# Reshaping a nanobody against an archaeal ArsR-type protein

The target was an archaeal protein containing an ArsR-type helix-turn-helix domain, a fold common among DNA-binding regulators.

Target sequence: MRNVNRGLASRSKIIDAMEKGKTRINEISEKTGLTESCVSHHLRLLLRQRVVSSAVVGRGNRWSLTKYGQEKLG

The binder was a nanobody of 123 residues, numbered sequentially along the chain, as the target is, and not by an antibody scheme.

Starting sequence: QVQLQESGGGLVQAGGSLRLSCAASERTDSVFGMGWFRQAPGREREFLAQIRRRSGATYYAESVKDRTTISRDNAKNTVYLEMNNLNADDTGIYFCAAILYYGGGRASNYQYWGQGTQVTVSS

Co-folded model of the target and the binder:
Amino acid sequence: MRNVNRGLASRSKIIDAMEKGKTRINEISEKTGLTESCVSHHLRLLLRQRVVSSAVVGRGNRWSLTKYGQEKLG
Amino acid sequence: QVQLQESGGGLVQAGGSLRLSCAASERTDSVFGMGWFRQAPGREREFLAQIRRRSGATYYAESVKDRTTISRDNAKNTVYLEMNNLNADDTGIYFCAAILYYGGGRASNYQYWGQGTQVTVSS
């Protein structure tokens, strides 16, 4: 059970939402229509690839796109 | 299937500008972004710029970012490339391409390509 295009599409939607200024998992989830679990999963993968970074603000993480990851992968 | 057609190439004087267009045959709702590449004789295709379809975010190769602009007109399904202060090294075939998923400057990431338009810079 694997659909490489589904995972690629989900990651692309997440990047799109972040390029539009969304920084929290719930905001990205609402914007993309993906579950918060799905968003969290992909953000952790993108973090390992240095495409995103996170910082703790209050009780939650704020996620942002890195310049390095955007230029290198993109 | 998306068909792409570049236009606007030709002979340009050194120091001048190029302004290219890429028309898509249909709406590009399913693509993540549109990009421009170029290929000089005997060289591999070189990434120049990408524009994201939904966000409008733009990304540029470091070597050309100071003199290059990618833009689009949503109503016309058209993407544009403007490059200023041209020199002989800018001579080559310029390609428009579409990328379906998040990715960037490697040509192998792009699924649809135009035929290319020749740009020749004379001194």

The site on the target combined a helical stretch from Leu8 to Lys20, nearby residues such as Leu46 and Gln49, and the end of the chain from Gln70 to Gly74. It offered hydrocarbon surface, charged side chains and exposed backbone.

All structures and binding effects described here are computed predictions, not experimental observations. Each step changed the nanobody and was compared with the baseline, the best design up to that point.

1. The first step combined Phe32Leu in CDR1, Ala57Phe in CDR2 and Gly103Ala in CDR3. Phe32 had rested on target Ser12 and Ile15, Ala57 lay against target Glu19, and Gly103 grazed target Leu73 and Gly74. The variant was predicted to bind far worse, and no reliable complex emerged. Losing one ring or crowding Glu19 with another could have been responsible, but the effects could not be separated.

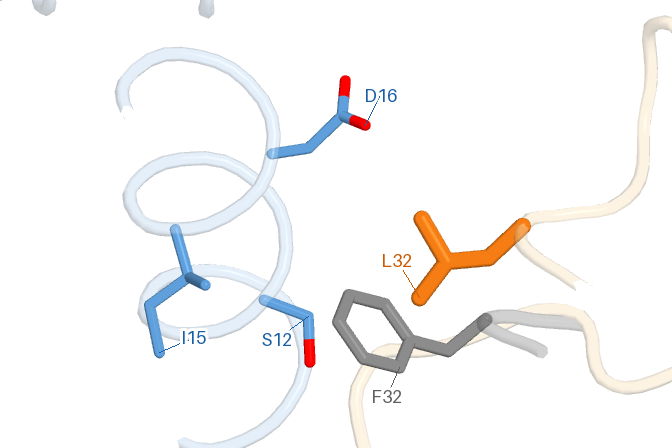
Phe32Leu beside target Ser12, Ile15 and Asp16, with the old side chain in gray, the new one in orange and target residues in blue. Dashes in these pictures mark polar contacts in a single prediction; the text follows the consensus of the predictions, so the two can differ.

2. Phe32Ser, made alone, replaced the ring lying on target Ser12 and Ile15 with a small polar group. Predicted binding was far worse, with no dependable pose. Serine presumably could not cover the hydrocarbon of Ile15, although the ring may also have supported the nanobody's own loops.

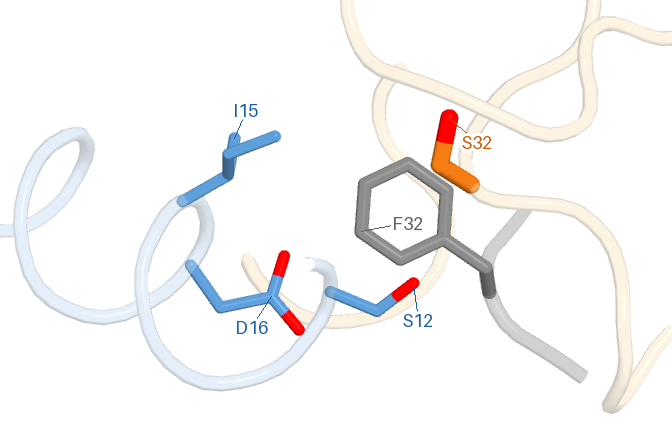
Phe32Ser with target Ser12, Ile15 and Asp16.

3. Next came Arg52Leu and Ser55Ala in CDR2, with Tyr102Ile in CDR3. Arg52 had formed a salt bridge with target Glu19 and a hydrogen bond to Gln70, while Ser55 hydrogen-bonded to Glu19 and touched Lys20. Tyr102 lay against target Ser12, Ile15, Val51 and Leu73, its backbone bonded to Ser12. This design was predicted to bind far worse and could not be placed with confidence. Stripping polar partners from a carboxylate and removing a broad ring were both plausible causes.

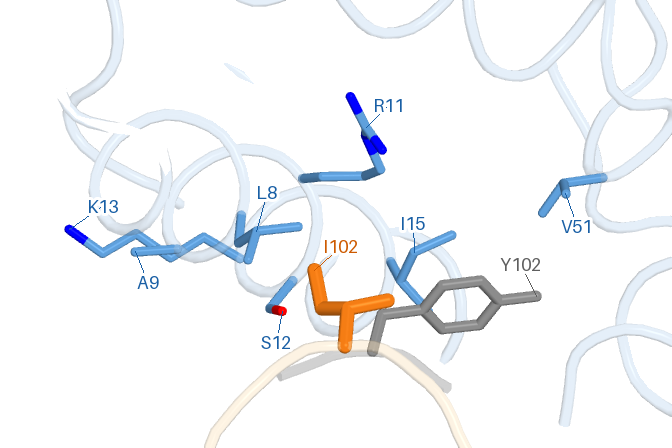
Tyr102Ile, laid onto the baseline pose, among target residues including Arg11, Ser12, Ile15 and Val51.

4. Ser55Ala was then paired with Tyr101Arg and Gly105Ser in CDR3. Ser55 had bonded to target Glu19, Tyr101 had covered target Asn5, Leu8 and Ala9, and Gly105 made a backbone-to-backbone hydrogen bond with target Gly74. The prediction was for far worse binding, without a trustworthy pose. Alanine lacks serine's hydroxyl, and any side chain at 105 might restrict the loop, but no single change could be blamed.

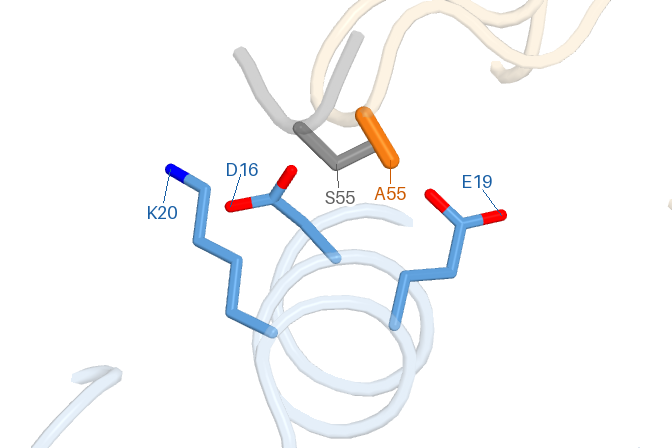
Ser55Ala near target Asp16, Glu19 and Lys20.

5. This step made Arg52Lys and Tyr59His in CDR2, and Gly104Asn in CDR3. Arg52 and Tyr59 had each engaged target Glu19 and Gln70, and the backbone of Gly104 bonded to that of target Leu73. The variant was expected to bind far worse, and its placement was uncertain. Lysine kept the charge and histidine kept a ring, but either might have missed the geometry needed at Glu19, and asparagine might have strained the loop.

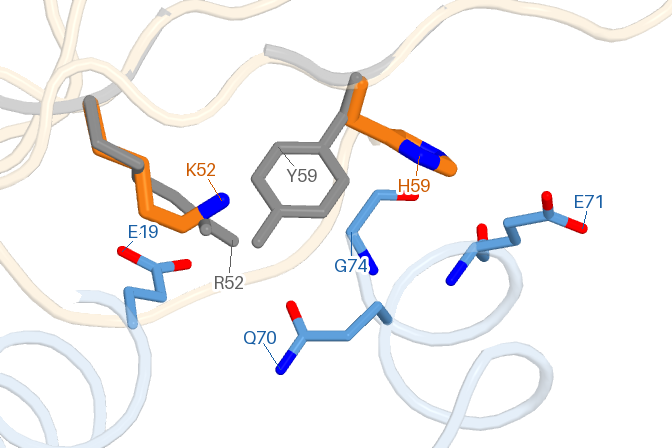
Tyr59His and Arg52Lys, laid onto the baseline pose, with target Glu19, Gln70, Glu71 and Gly74.

6. Phe32Tyr, Arg52Tyr and Tyr59Asn altered the ring on target Ser12 and Ile15, along with the salt bridge and a hydrogen bond to target Glu19. Together they were predicted to bind far worse, giving no credible complex. Glu19 lost its positive partner, a likely cost, so the result said little about the added hydroxyl at 32.

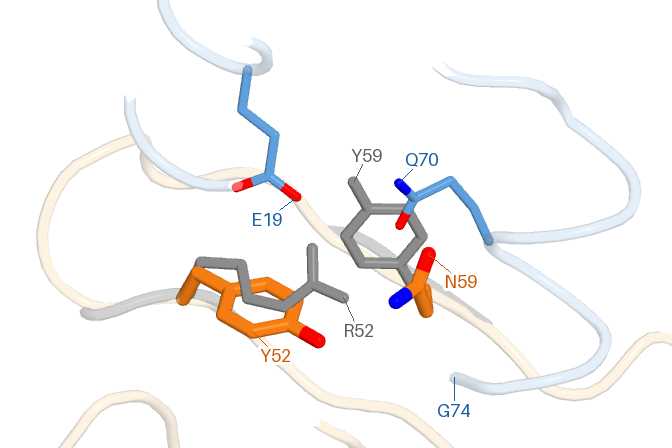
Arg52Tyr and Tyr59Asn, laid onto the baseline pose, near target Glu19, Gln70 and Gly74.

7. Arg54Ser shortened a CDR2 residue that had only brushed target Asp16 and Lys20. The variant was predicted to bind better and became the baseline. Ser54 hydrogen-bonded to both residues, and the backbone of the nanobody's Gly105 gained a bond to that of target Leu73. A hydroxyl can both donate and accept hydrogen bonds, which probably suited these neighboring opposite charges better than a long cation did.

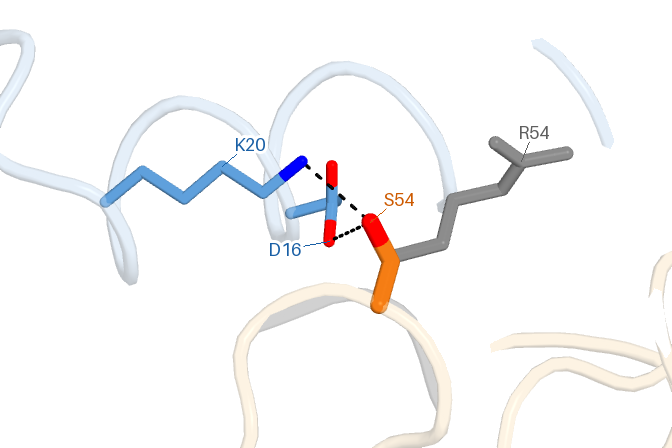
Arg54Ser with target Asp16 and Lys20.

8. Ser54Arg was combined with Asp29Ser in CDR1 and Ile99Leu in CDR3. Ser54 had bridged target Asp16 and Lys20, whereas Asp29 and Ile99 had no lasting contact with the target. Predicted binding was worse, so the baseline stood. Arg54 formed a salt bridge with Asp16 but no longer bonded to Lys20, and Ser29 and Leu99 remained uninvolved. Among other shifts, the nanobody's Tyr102 gained target Leu8 and Arg11 but left Val51, and its Ser55 lost a backbone bond to Asp16. Read with step 7, this suggested that serine was worth more at 54 than a salt bridge.

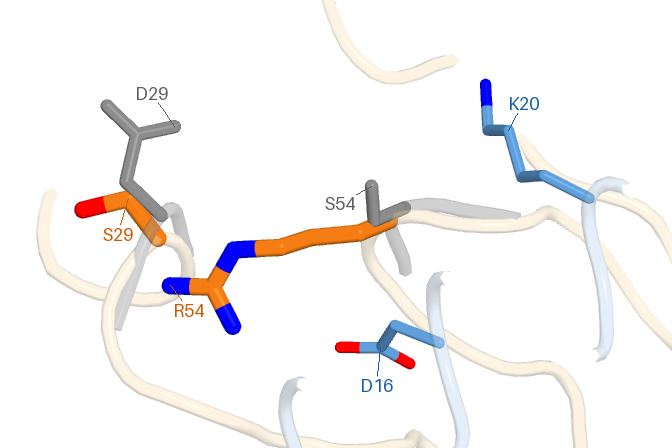
Ser54Arg and Asp29Ser, shown with target Asp16 and Lys20.

9. The changes here were Arg52Tyr, Tyr101Leu and Gly105Leu. Arg52 had paired with target Glu19, Tyr101 lay on target Leu8 and Ala9, and Gly105 bonded to the backbone of target Leu73. The design was predicted to bind far worse and found no convincing pose. Loss of the salt bridge was again a suspect, as was bulk where the two backbones met.

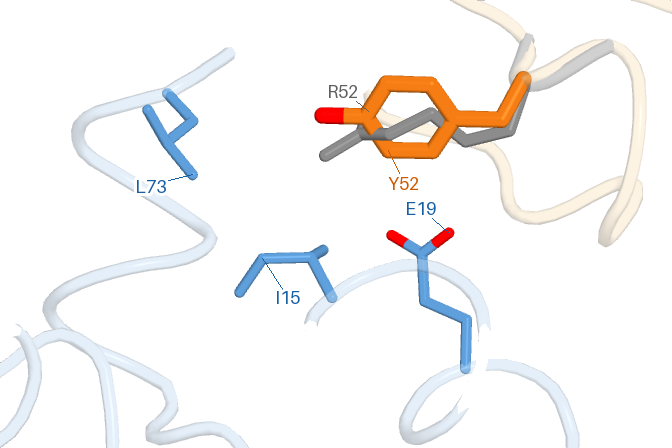
Arg52Tyr, laid onto the baseline pose, beside target Ile15, Glu19 and Leu73.

10. Ala57Val, Tyr101Ser and Gly103Glu were made together. Ala57 had touched target Glu19, Tyr101 had covered target Leu8 and Ala9, and Gly103 just reached target Leu73. Better binding was predicted, and all three changes entered the baseline. The pose shifted: Val57 stayed on Glu19, Ser101 only skimmed Leu8 and Ser12, and Glu103 now lay against Leu8. The nanobody's Arg52 gained a hydrogen bond to the Leu73 backbone, and its Tyr102 packed against and bonded to target Arg11. In exchange, Tyr102 left target Val51, Ser55 no longer packed on Glu19, and Gly105 lost its bond to Leu73. Removing the ring at 101 may have let CDR3 reseat, with glutamate's methylene groups covering Leu8, but the credit belonged to the set.

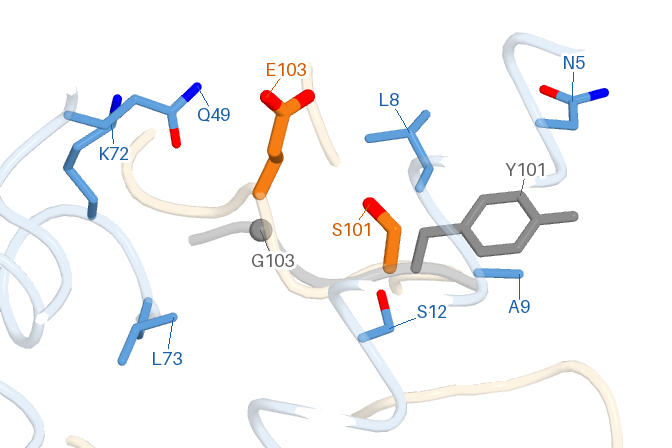
Tyr101Ser and Gly103Glu among target residues including Leu8, Ala9, Ser12 and Leu73.

11. This step introduced Arg52Ser, Ser54Lys and Tyr102Trp. Arg52 had linked target Glu19 with the Leu73 backbone, and Ser54 bonded to target Asp16 and Lys20. Tyr102 was surrounded by target Leu8, Arg11, Ser12, Ile15, Leu46 and Leu73, with hydrogen bonds to Arg11, Gln49 and, through its backbone, Ser12. The variant was predicted to bind far worse, with no reliable placement. Tryptophan is larger than tyrosine and lacks its hydroxyl, so it may have fitted poorly, though either CDR2 change might have sufficed.

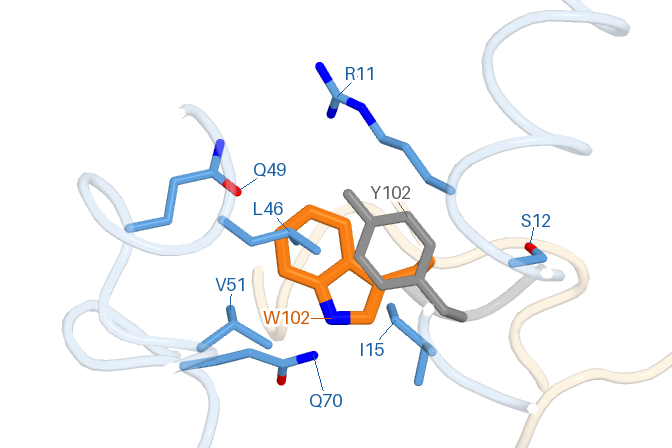
Tyr102Trp among target residues including Arg11, Ile15, Leu46 and Gln49.

12. Ser54Asn, Val57Arg and Ser101Leu each enlarged a small residue. Ser54 had bonded to target Asp16 and Lys20, Val57 sat on target Glu19, and Ser101 lightly touched target Leu8 and Ser12. The computed outcome was far worse binding and an unresolved pose. Although an arginine near Glu19 looks attractive, it might have crowded the nanobody's Arg52, and the other enlargements could also have interfered.

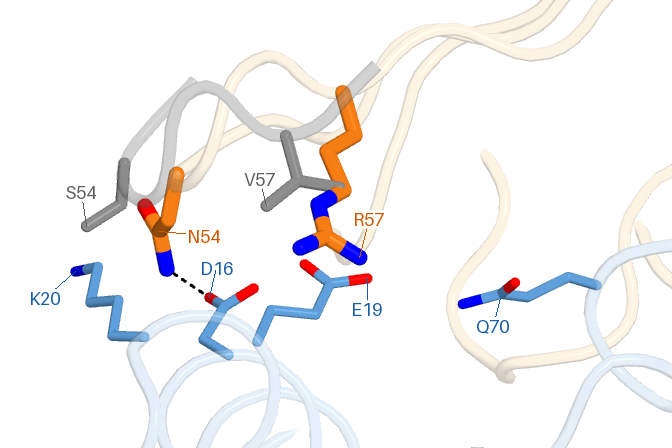
Ser54Asn and Val57Arg with target Asp16, Glu19, Lys20 and Gln70.

13. Tyr110Trp changed a CDR3 residue that had hydrogen-bonded to the backbone of target Gly74. The variant was predicted to bind about as well as the baseline, which was kept. Trp110 made only slight contact with Gly74, while the nanobody's Phe32 lost its packing on target Ile15 and its Ser55 lost a backbone bond to target Asp16. These losses do not explain the level result, but the bond from Tyr110 appeared dispensable.

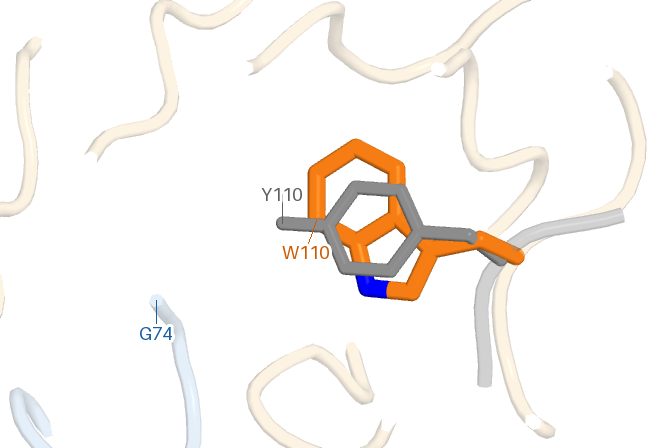
Tyr110Trp beside target Gly74.

14. Ile99Leu, Ser101Asn and Gln111Asn all lay in CDR3. Ser101 had grazed target Leu8 and Ser12, and neither Ile99 nor Gln111 had steadily touched the target. This combination was predicted to bind better and was carried forward. Asn101 packed against Leu8, Leu99 just reached target Leu73, and Asn111 made no lasting contact, while the nanobody's Ser55 lost its backbone bond to target Asp16. Closer cover of Leu8 may have helped, but no change was isolated, and Leu99 had also been present in step 8.

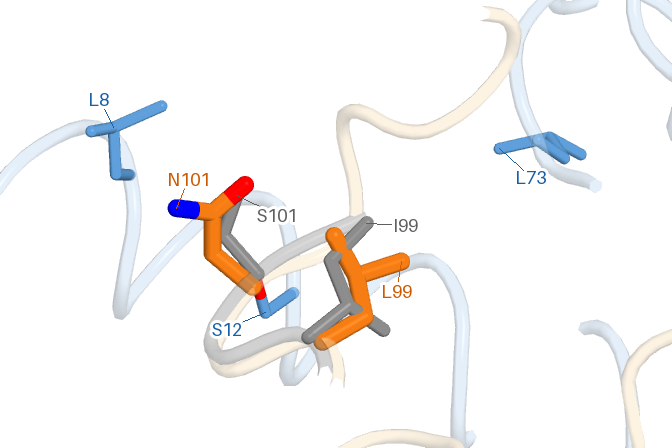
Ser101Asn and Ile99Leu with target Leu8, Ser12 and Leu73.

15. Gln50Phe and Tyr59Thr in CDR2 were joined by Asn101Glu. Gln50 had bonded to the backbone of target Leu73, and Asn101 rested on target Leu8. Tyr59 bonded to target Glu19 while lying against it and against Gln70, Leu73 and Gly74. The model predicted far worse binding and gave no secure pose. Phenylalanine cannot replace glutamine's hydrogen bond, and threonine was probably too short to span the surface beneath Tyr59, though their shares, and that of Glu101, were unknown.

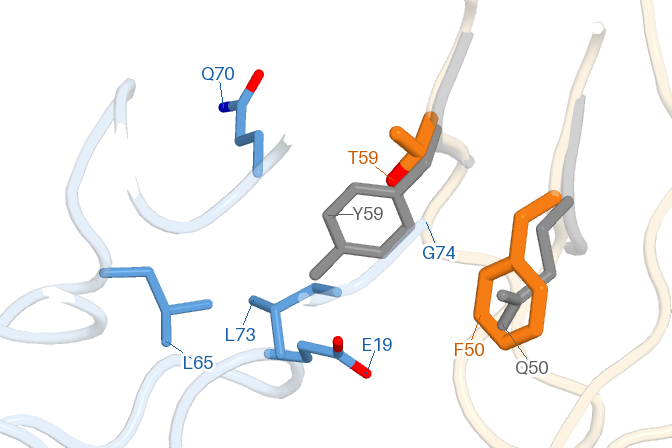
Tyr59Thr and Gln50Phe, laid onto the baseline pose, with target Glu19, Leu65, Gln70, Leu73 and Gly74.

16. Arg52Lys was made on its own. Arg52 had packed against target Glu19, formed a salt bridge with it and bonded to the backbone of target Leu73. Predicted binding was far worse, and no confident complex was obtained. Positive charge alone therefore seemed insufficient. Arginine's flat guanidinium group can donate hydrogen bonds to separate partners over a span that lysine's shorter, single amine probably could not match.

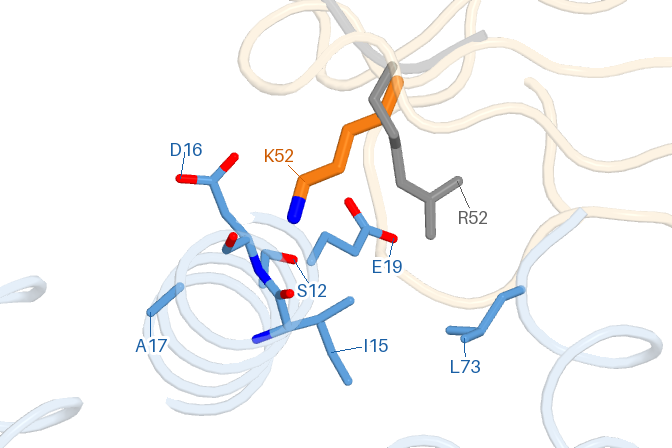
Arg52Lys, laid onto the baseline pose, near target residues including Ile15, Glu19 and Leu73.

The best design was that of step 14, which differed from the start by Arg54Ser, Ala57Val, Ile99Leu, Tyr101Asn, Gly103Glu and Gln111Asn. It was predicted to bind far better than the starting nanobody, with a confidently modelled interface.

Final sequence: QVQLQESGGGLVQAGGSLRLSCAASERTDSVFGMGWFRQAPGREREFLAQIRRSSGVTYYAESVKDRTTISRDNAKNTVYLEMNNLNADDTGIYFCAALLNYEGGRASNYNYWGQGTQVTVSS

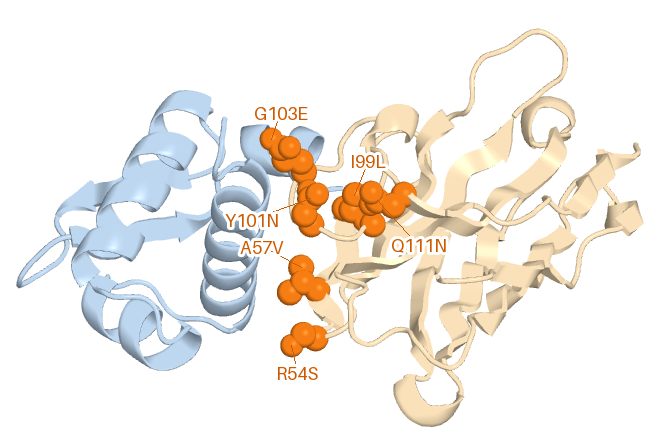
The final complex, with the target in pale blue, the nanobody in pale orange and side chains that differ from the start as orange spheres.

For this target, the predictions favored a binder that surrounded Glu19 with polar partners and set aromatic rings against Ile15. Single changes gave the firmest evidence: arginine over lysine at nanobody position 52, linking target Glu19 and Leu73; phenylalanine over serine at 32, on target Ser12 and Ile15; and serine over arginine at 54, between target Asp16 and Lys20.

Combined changes and modelled contacts supported keeping the nanobody's Tyr102 in the hollow around target Arg11, Ile15, Leu46 and Leu73, and its Ser55 and Tyr59 bonded to Glu19. They also favored Gln50 and the glycines at 104 and 105 for hydrogen bonding to the target backbone from Lys72 to Gly74. The best design used compact valine at 57 and covered target Leu8 with Asn101 and Glu103, while position 110 accepted either tyrosine or tryptophan. On this evidence, the changes to avoid were replacing Arg52, shrinking Phe32 and, less certainly, putting long or bulky side chains at 54, 57, 104 or 105.